The target is the phosphocarrier protein HPr from Lentisphaera.

Target sequence: MYTIDATVNNIHGIHCRPSSAIVKGAKSFESSITVNADGQTANLTNILELISLGLPQGASVSISAEGSDEEAAAKKIAELFEEIYDYPDK

Starting nanobody, numbered sequentially along the chain: QVQLQESGGGLVQAGGSLRLSCAASGTTSNIVESGWYRQAPGKERELVASILFTGNLIYADSVKGRFTISRDNAKNTVYLQMNSLKPEDTAVYYCAVDRLNPSDKTEFTDYWGQGTQVTVSS

Predicted complex (target, then binder):
């Protein structure tokens, strides 16, 4: 098992479109990936579990991956959690 | 298949109000986010407001306190109440929904309306 922390940077948090990108990224790995926030967990095989965590900008998450590619998987998912998906008005 | 029809756009003076409606028809089950986007000429389409299936609301910072998104589930309709309108709110406003694929919990299909013009004169 490999575990890494990440911080949500997206201005509107992890809503449907950021969740889609994260779950799509998770599909490219063999590892089982779970996300923990404030005592709640989401499995990245179910996008509704991820959205239901209610993660706003600045939220801290713990990403745990277990499998043959667990380190690469956890690191990539952490990058996706920290990515910007919504841009502020100019 | 979801079909979206926007209405309520038009020409309004600065400081005025408009209410946009988005009526959904077709297969409206498994909609997980419904919202409004806008695109001004020469600019990127941007999120204005949305409602998640959890009830959580999202607003662009530029519209907070002026715009209110709401939903009438009995009519499959999402509304955007736009108050204190400014010339910079001038854009085509699009309704959009994200529908979860019932056989693949990792995939959405997004559906878009054709857009309704909002023009705010100074």
């Amino acid at each position: 098992m490999y575990t890494i922390d990440a911080t949500v940077n997206n201005i509107h948090g992890i809503h449907c479109r950021p969740s889609s990108a994260i779950v799509k990224g998770a599909k490219s790995f063999e590892s089982s990936i779970t996300v923990n926030a404030d005592g709640q967990t989401a499995n990245l095989t179910n996008i509704l579990e991820l959205i239901s965590l209610g993660l706003p900008q600045g939220a801290s998450v713990s990403i745990s991956a277990e499998g043959s590619d667990e380190e690469a998987a956890a690191k990539k998912i952490a990058e996706l959690f920290e990515e910007i998906y919504d841009y502020p008005d100019k | 298949q979801v079909q979206l029809q926007e209405s309520g756009g038009g020409l309004v003076q600065a400081g005025g109000s408009l209410r946009l409606s988005c009526a959904a028809s077709g297969t409206t089950s498994n909609i997980v986010e419904s919202g409004w986007y806008r695109q001004a000429p020469g600019k990127e389409r941007e999120l204005v407001a949305s409602i998640l299936f959890t009830g959580n609301l999202i607003y662009a910072d530029s519209v907070k306190g002026r715009f209110t998104i709401s939903r009438d589930n009995a009519k499959n309709t999402v509304y955007l109440q736009m108050n204190s309108l400014k010339p910079e709110d001038t854009a085509v406003y699009y309704c959009a929904v994200d529908r979860l694929n019932p056989s693949d919990k990792t995939e959405f299909t997004d559906y878009w309306g054709q857009g309704t013009q909002v023009t705010v004169s100074s």

All structures and binding effects described here come from computation rather than measurement.

What happens when the binder takes Leu52Phe and Tyr59Phe in CDR2, along with Leu100Ile in CDR3?

Prediction: The set is expected to hurt. Phe52 keeps the contact with target His15 and adds Ile51, Ile100 reaches target Ile47 as well as Leu48, and position 59 still only grazes target His12. However, binder Glu33 loses its hydrogen bond and packing with His15, and binder Phe53 leaves Ile51. The larger ring at 52 may crowd its neighbours. The starting design remains the reference, the best design so far, on which each trial is built and judged.

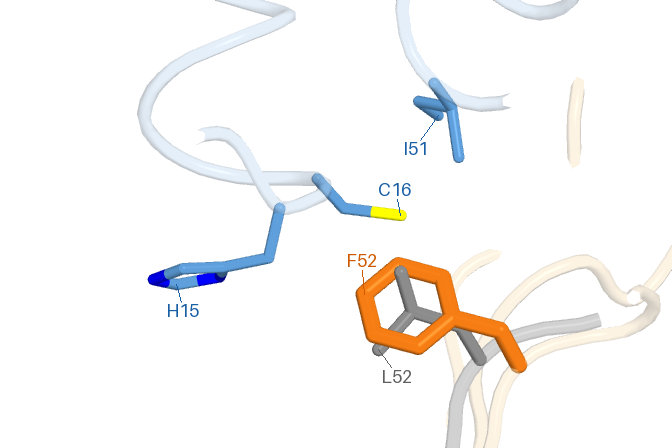
Leu52Phe beside target His15, Cys16 and Ile51, with the old side chain in gray, the new one in orange and target residues in blue. Each close-up shows one of several predicted models, with close polar atoms joined by dashes; the text follows the consensus of the predictions, so the two can differ.

How does the binder respond to Asp104Glu in CDR3?

Prediction: This change is predicted to be tolerated, with no clear gain or loss. Both acids form a salt bridge with target Lys27, so the extra methylene of glutamate seems to matter little opposite a flexible lysine. The reference keeps Asp104.

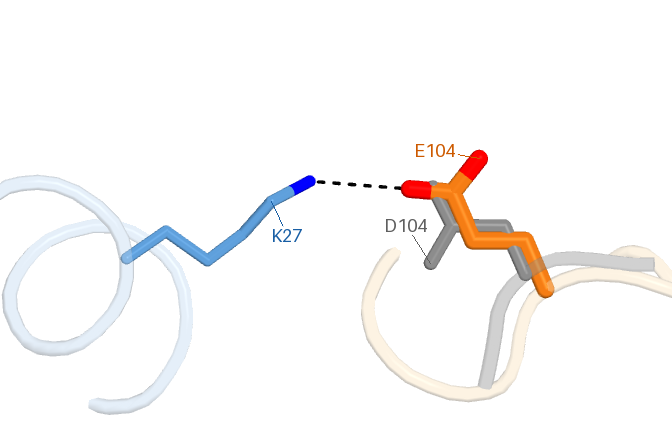
Asp104Glu next to target Lys27.

What does Ile58Met do in the binder's CDR2?

Prediction: It is expected to help, and Met58 enters the reference. Both side chains rest against target His12 and His15, but unbranched, flexible methionine may fit the two rings more comfortably. Contacts also shift in CDR3: binder Leu100 gains target Ile47, Glu107 meets target Lys24, and Thr106 trades its hydrogen bond to target Lys27 for a backbone one with Ser20. Binder Asp104 loses its salt bridge, so the benefit comes with a wider rearrangement.

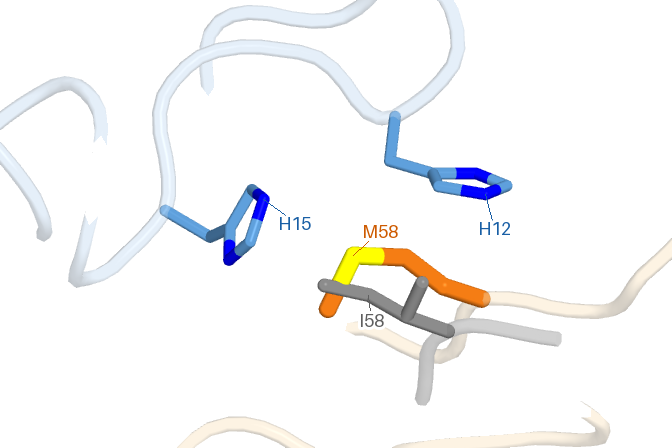
Ile58Met with target His12 and His15.

What comes of combining Thr54Leu and Asn56Pro in CDR2 with Leu100Asn in CDR3?

Prediction: Together they are predicted to be severely damaging. In the reference, Thr54 touches target Ser52, Asn56 brushes target Gly54, and Leu100 covers target Ile47 and Leu48. The variant cannot be placed reliably on the target, so there are no new contacts to read. Proline could distort CDR2, and polar asparagine is a poor match for a hydrophobic patch, but neither cause is isolated.

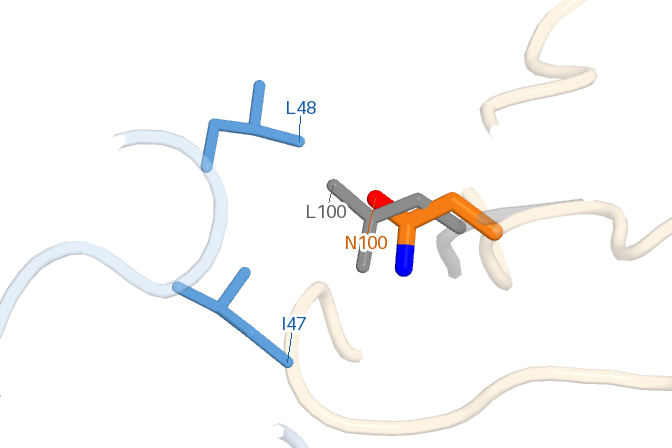
Leu100Asn shown with target Ile47 and Leu48.

How do Phe53Leu in CDR2 and Leu100Ile and Thr106Ile in CDR3 fare together?

Prediction: These changes are expected to hurt. Phe53 lies against target Leu48 and Ile51, whereas the smaller Leu53 hardly reaches Leu48. Ile100 keeps leucine's partners, and Ile106 holds target Val23 and adds Lys27 while losing the backbone hydrogen bond with Ser20. Binder Lys105 gains a backbone bond to target Ile47, but binder Val32 and Phe108 slip off Leu48 and Ile47 respectively. Thinner hydrophobic coverage is a plausible cost.

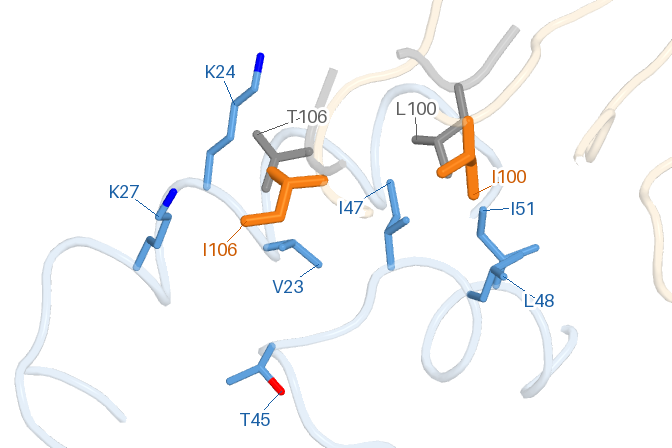
Thr106Ile and Leu100Ile among target residues including Val23, Lys27, Ile47 and Leu48.

What if all three binder loops change at once, through Glu33Trp, Asn56Ser and Glu107Gln?

Prediction: The combination is predicted to be damaging. In CDR1, Trp33 still touches target Cys16 but gives up glutamate's hydrogen bond to His15, and binder Met58 loses that histidine too. Ser56 drops a faint contact with target Gly54, while Gln107 turns a salt bridge with target Lys24 into a hydrogen bond. Two polar interactions probably suffer, and their shares of the cost cannot be separated.

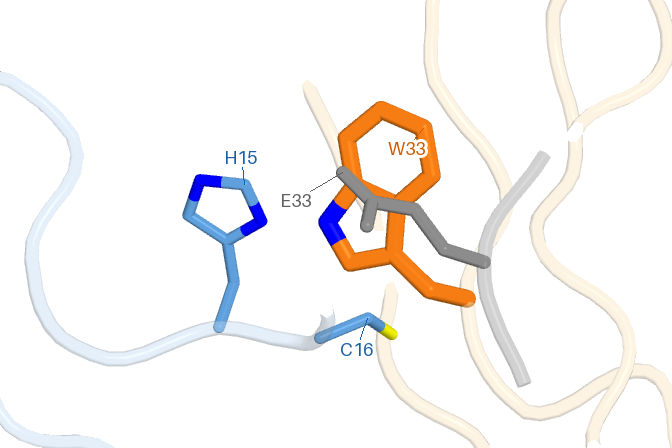
Glu33Trp near target His15 and Cys16.

What is the effect of Thr106Ser alone, which removes a methyl group from CDR3?

Prediction: Serine is expected to hurt here. It stays against target Val23 and exchanges the backbone hydrogen bond with target Ser20 for a bond to Lys27. Binder Asp104 and Asp110 gain salt bridges to target Lys27 and Arg17, yet binder Glu107 loses its bridge to Lys24 and Leu100 leaves target Ile47. With gains and losses on both sides, the contacts do not clearly explain the result.

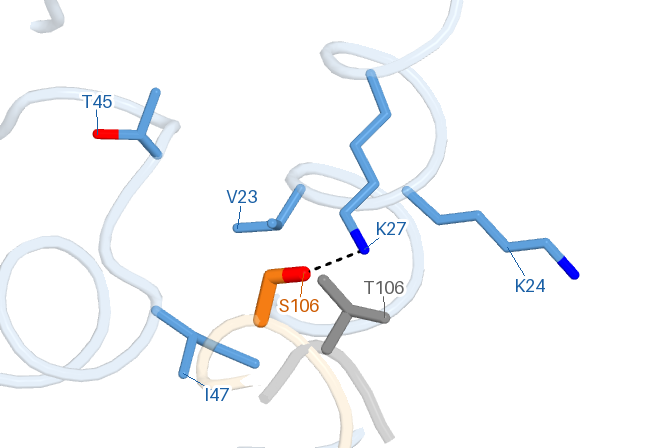
Thr106Ser with target Val23, Lys24, Lys27, Thr45 and Ile47.

Where does Glu107Lys, a charge reversal in CDR3, leave the binder?

Prediction: The reversal is predicted to be damaging. Glu107 forms a salt bridge with target Lys24, while Lys107 finds no lasting partner. This target helix presents both Lys24 and Lys27, so a positive side chain is probably pushed away. Nearby, binder Leu100 loses target Ile47, and binder Phe108 swaps target Ser20 for Ile51.

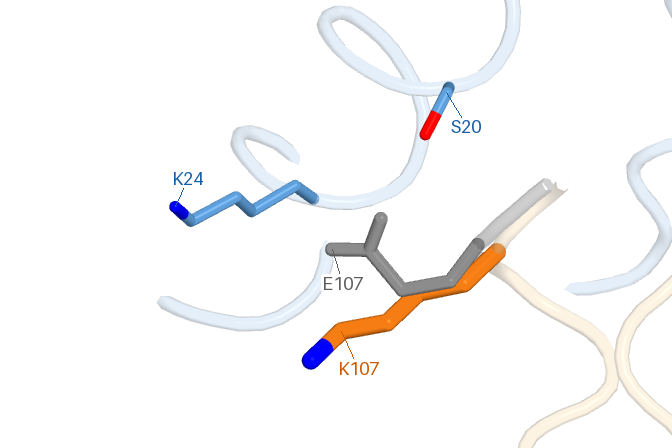
Glu107Lys alongside target Ser20 and Lys24.

How does Glu33His play out in the binder's CDR1?

Prediction: This single change is expected to hurt. Like tryptophan before it, histidine keeps target Cys16 but loses the hydrogen bond and packing with His15. Binder Met58 also comes away from both target His12 and His15. The two replacements together suggest that glutamate's carboxylate, a good hydrogen bond acceptor, holds this part of the binder against the target histidines.

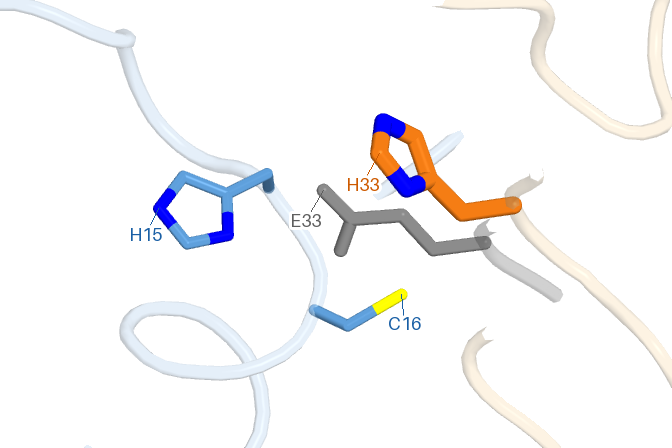
Glu33His beside target His15 and Cys16.

What follows from Phe53Tyr, Asn56Leu and Tyr59Ser, all in CDR2?

Prediction: The trio is predicted to be damaging. Tyr53 makes hydrogen bonds to target Ser52 and the backbone of Leu48, but no longer covers Ile51. Leu56 settles against target Gly54, Ser59 gives up a light touch on target His12, and binder Glu33 loses its packing against His15. New hydrogen bonds must repay the cost of shedding water, and these may not offset what is lost.

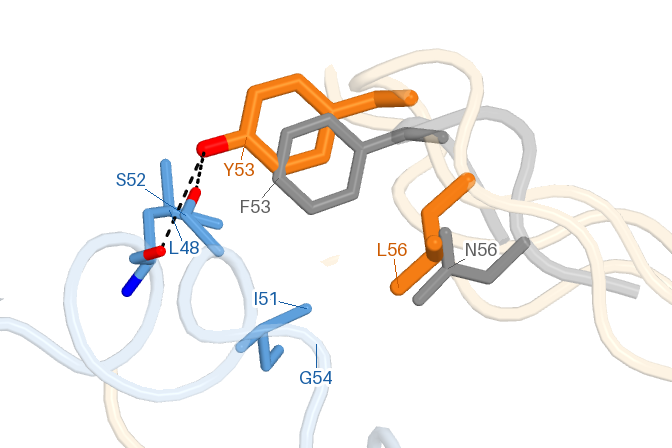
Phe53Tyr and Asn56Leu with target Leu48, Ile51, Ser52 and Gly54.

What happens when CDR3 takes Asp98Trp, Thr106Ser and Phe108Leu?

Prediction: This set is predicted to be advantageous, and all three changes join the reference. Trp98 touches target Cys16 as aspartate did, and Leu108 retains target Cys16, Ser20 and Ile47. Ser106 moves from target Ser20 and Val23 to bond with Lys27 and, backbone to backbone, with Thr45. Binder Lys105 adds contact with target Asn46 and a backbone bond to Ile47, although binder Glu107 loses Lys24 and Leu100 loses Ile47.

Closer pairing of the two backbones may explain the gain. Since Thr106Ser alone is expected to hurt, the benefit seems to need at least one of its companions.

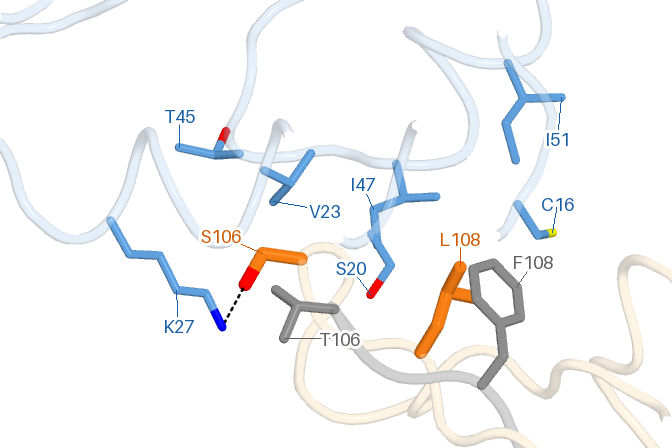
Thr106Ser and Phe108Leu among target residues including Cys16, Ser20, Lys27, Thr45 and Ile47.

How does the binder fare with Met58Lys in CDR2 plus Ser106Asn and Glu107Asp in CDR3?

Prediction: They are expected to hurt badly. No dependable bound arrangement emerges, so only the old contacts offer clues. Lysine puts a charge where Met58 nestles against target His12 and His15, and asparagine may not fit where Ser106 meets target Lys27 and Thr45. Binder Glu107 only skims the target in this reference, which makes it a less obvious suspect.

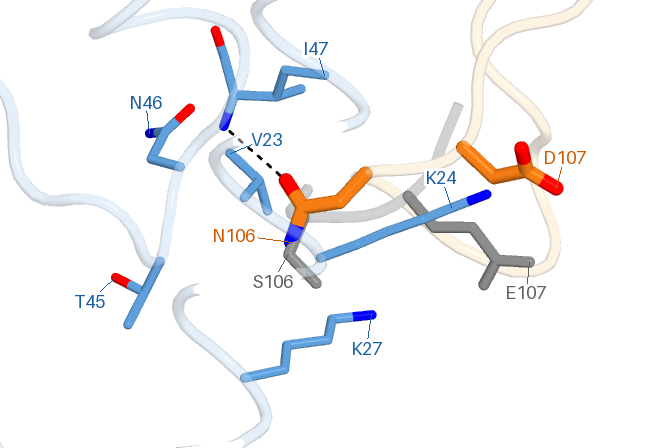
Ser106Asn and Glu107Asp shown with target residues including Lys24, Lys27, Thr45 and Ile47.

What do Phe53Leu in CDR2 and Leu100Ile and Leu108Phe in CDR3 do as a group?

Prediction: The group is predicted to be damaging. Leu53 again loses target Ile51 and scarcely reaches Leu48. Ile100 shifts from target Leu48 to Ile47, and binder Val32 leaves Leu48 too, while Phe108 has the same partners as leucine. Uncovering Leu48 may outweigh the new contact of binder Leu52 with target His15 and the salt bridge from binder Glu107 to target Lys27.

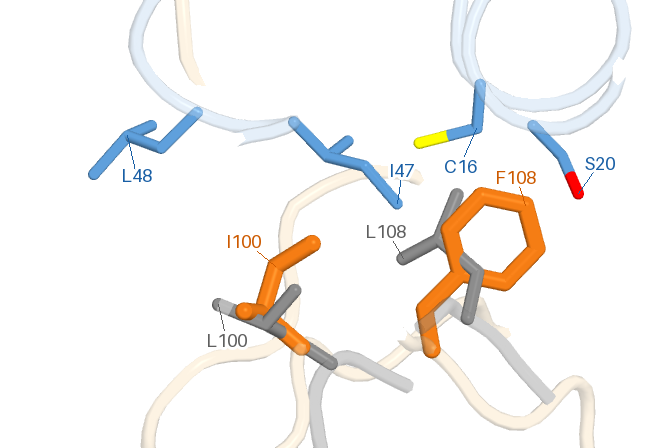
Leu108Phe and Leu100Ile with target Cys16, Ser20, Ile47 and Leu48.

What about Asp110Leu, toward the end of the binder's CDR3?

Prediction: Leucine is expected to help, and the reference adopts it. Neither side chain has a stable contact with the target, so the effect looks indirect. Binder Trp98 now lies against target Arg17 and Ser20 as well as Cys16, and binder Leu52 picks up target His15. Replacing a nearby charge with a hydrophobic group may let the tryptophan settle along the target helix.

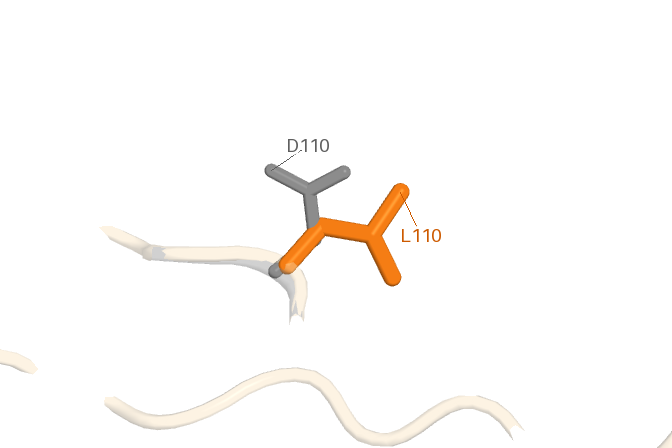
Asp110Leu, with no target residue close enough to draw.

What does Thr28Ile do in the binder's CDR1?

Prediction: It is predicted to be tolerated, leaving the design about level. Position 28 makes no lasting target contact as either residue, and the other contacts are unchanged. Thr28 stays in the reference.

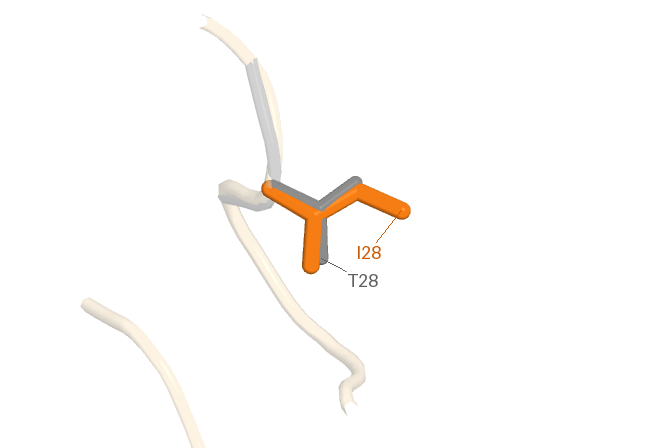
Thr28Ile, with no target residue within drawing range.

How does Thr28Ile fare alongside Thr54Asp in CDR2 and Thr109Ile in CDR3?

Prediction: Together they are predicted to be advantageous, and all three pass into the reference. None of these positions holds a target contact before or after. Instead, binder framework residues Leu47 and Ala60 gain backbone hydrogen bonds to target Tyr87, with Leu47 also resting against it. Meanwhile binder Leu52, Phe53 and Leu108 lose target His15, Leu48 and Ser20 respectively. The binder may be sitting a little differently, though the contacts do not show why. Thr28Ile alone is neutral, which points to the other changes or to the combination.

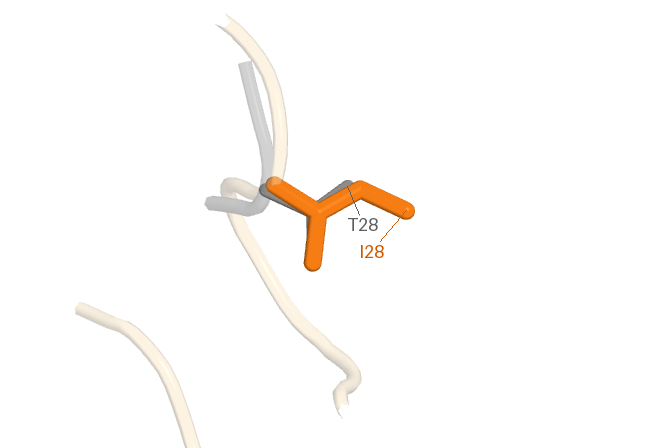
Thr28Ile in the combined variant, with no target residue near enough to show.

What results from Leu52Tyr and Tyr59His in CDR2 with Asp104Glu in CDR3?

Prediction: These changes are expected to hurt a great deal. Tyr52 contacts target His15 where leucine touched Ile51, and binder Glu33 loses its packing on that histidine, as it did beside Phe52. His59 drops faint contacts with target His12 and Tyr87, binder Leu47 lets go of Tyr87, and binder Glu46 approaches the similarly charged target Asp89. Glu104 keeps the bridge to target Lys27 and was tolerated alone earlier, so the CDR2 changes are the likelier cause.

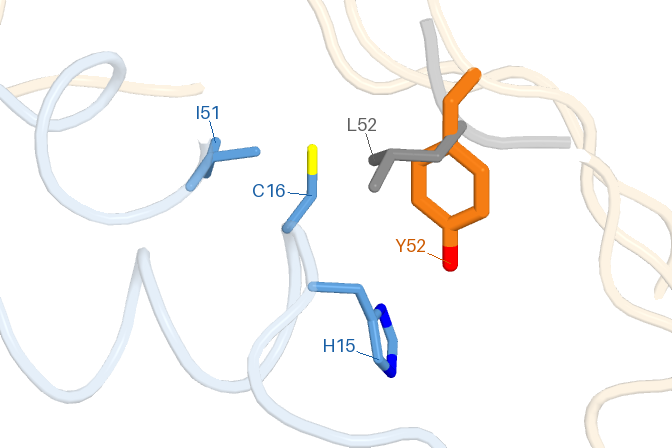
Leu52Tyr near target His15, Cys16 and Ile51.

What if CDR2 takes Leu52His and Tyr59Phe while CDR3 takes Asp104Pro?

Prediction: The set is predicted to be highly damaging, and the reference stands. The binder adopts a different orientation, with His52 hydrogen bonding to target Asp86 instead of touching Ile51. Phe59 has no stable partner, and Pro104 cannot form the salt bridge to target Lys27. Proline may also reshape the loop, but with the whole binder displaced, no single change can be blamed.

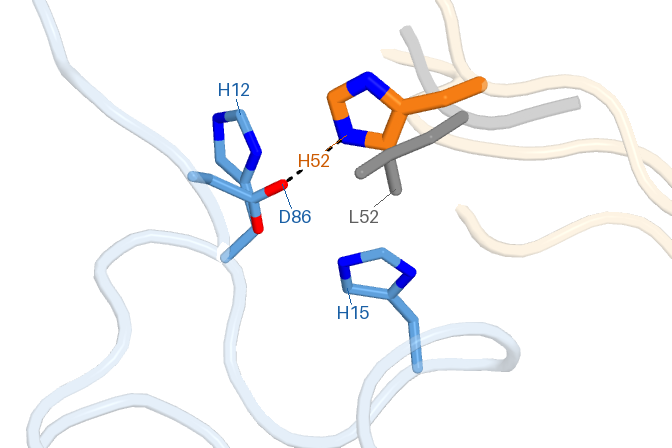
Leu52His with target His12, His15 and Asp86, the old binder overlaid on the new pose.

The best design overall carries Thr28Ile, Thr54Asp, Ile58Met, Asp98Trp, Thr106Ser, Phe108Leu, Thr109Ile and Asp110Leu. It is predicted to bind far better than the starting nanobody, and its interface is modelled with confidence.

Final sequence: QVQLQESGGGLVQAGGSLRLSCAASGTISNIVESGWYRQAPGKERELVASILFDGNLMYADSVKGRFTISRDNAKNTVYLQMNSLKPEDTAVYYCAVWRLNPSDKSELILYWGQGTQVTVSS

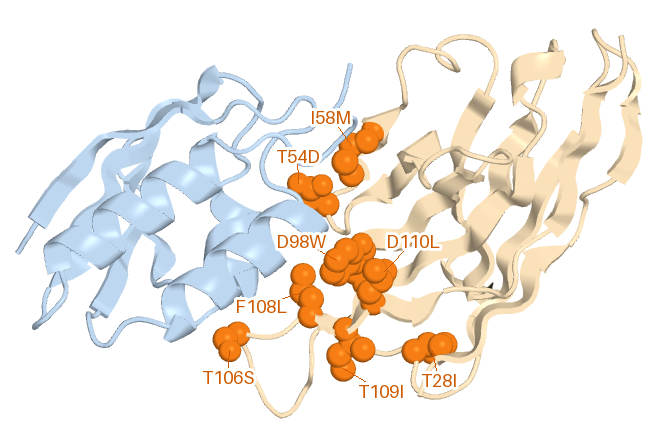
The final complex, with the target in pale blue, the binder in pale orange and side chains that differ from the start as orange spheres.

So what does this HPr want from a binder? Around target His12, His15 and Cys16, the predictions favor a hydrogen bonding glutamate at binder position 33 and a flexible, nonpolar methionine at 58, both supported by single changes. Over the hydrophobic patch of target Ile47, Leu48 and Ile51, they favor nonpolar cover from binder Val32, Leu52, Phe53, Leu100 and Leu108, although that evidence comes from contacts and grouped changes.

In CDR3, the favored arrangement lays Trp98 along target Cys16, Arg17 and Ser20, with leucine rather than aspartate at binder position 110. An acid at 104 and a small hydroxyl at 106 face target Lys27, though serine is favored only in the company of Trp98 and Leu108. Backbone hydrogen bonds complete the interface, from binder Lys105 to target Ile47 and from binder Leu47 and Ala60 to target Tyr87.

The predictions argue against histidine or tryptophan at binder position 33, and against a positive charge at 107, near the target's lysines. More tentatively, because these appear only in combinations, they disfavor aromatic rings at 52, replacements for Phe53 or Leu100, lysine at 58, and proline at 56 or 104.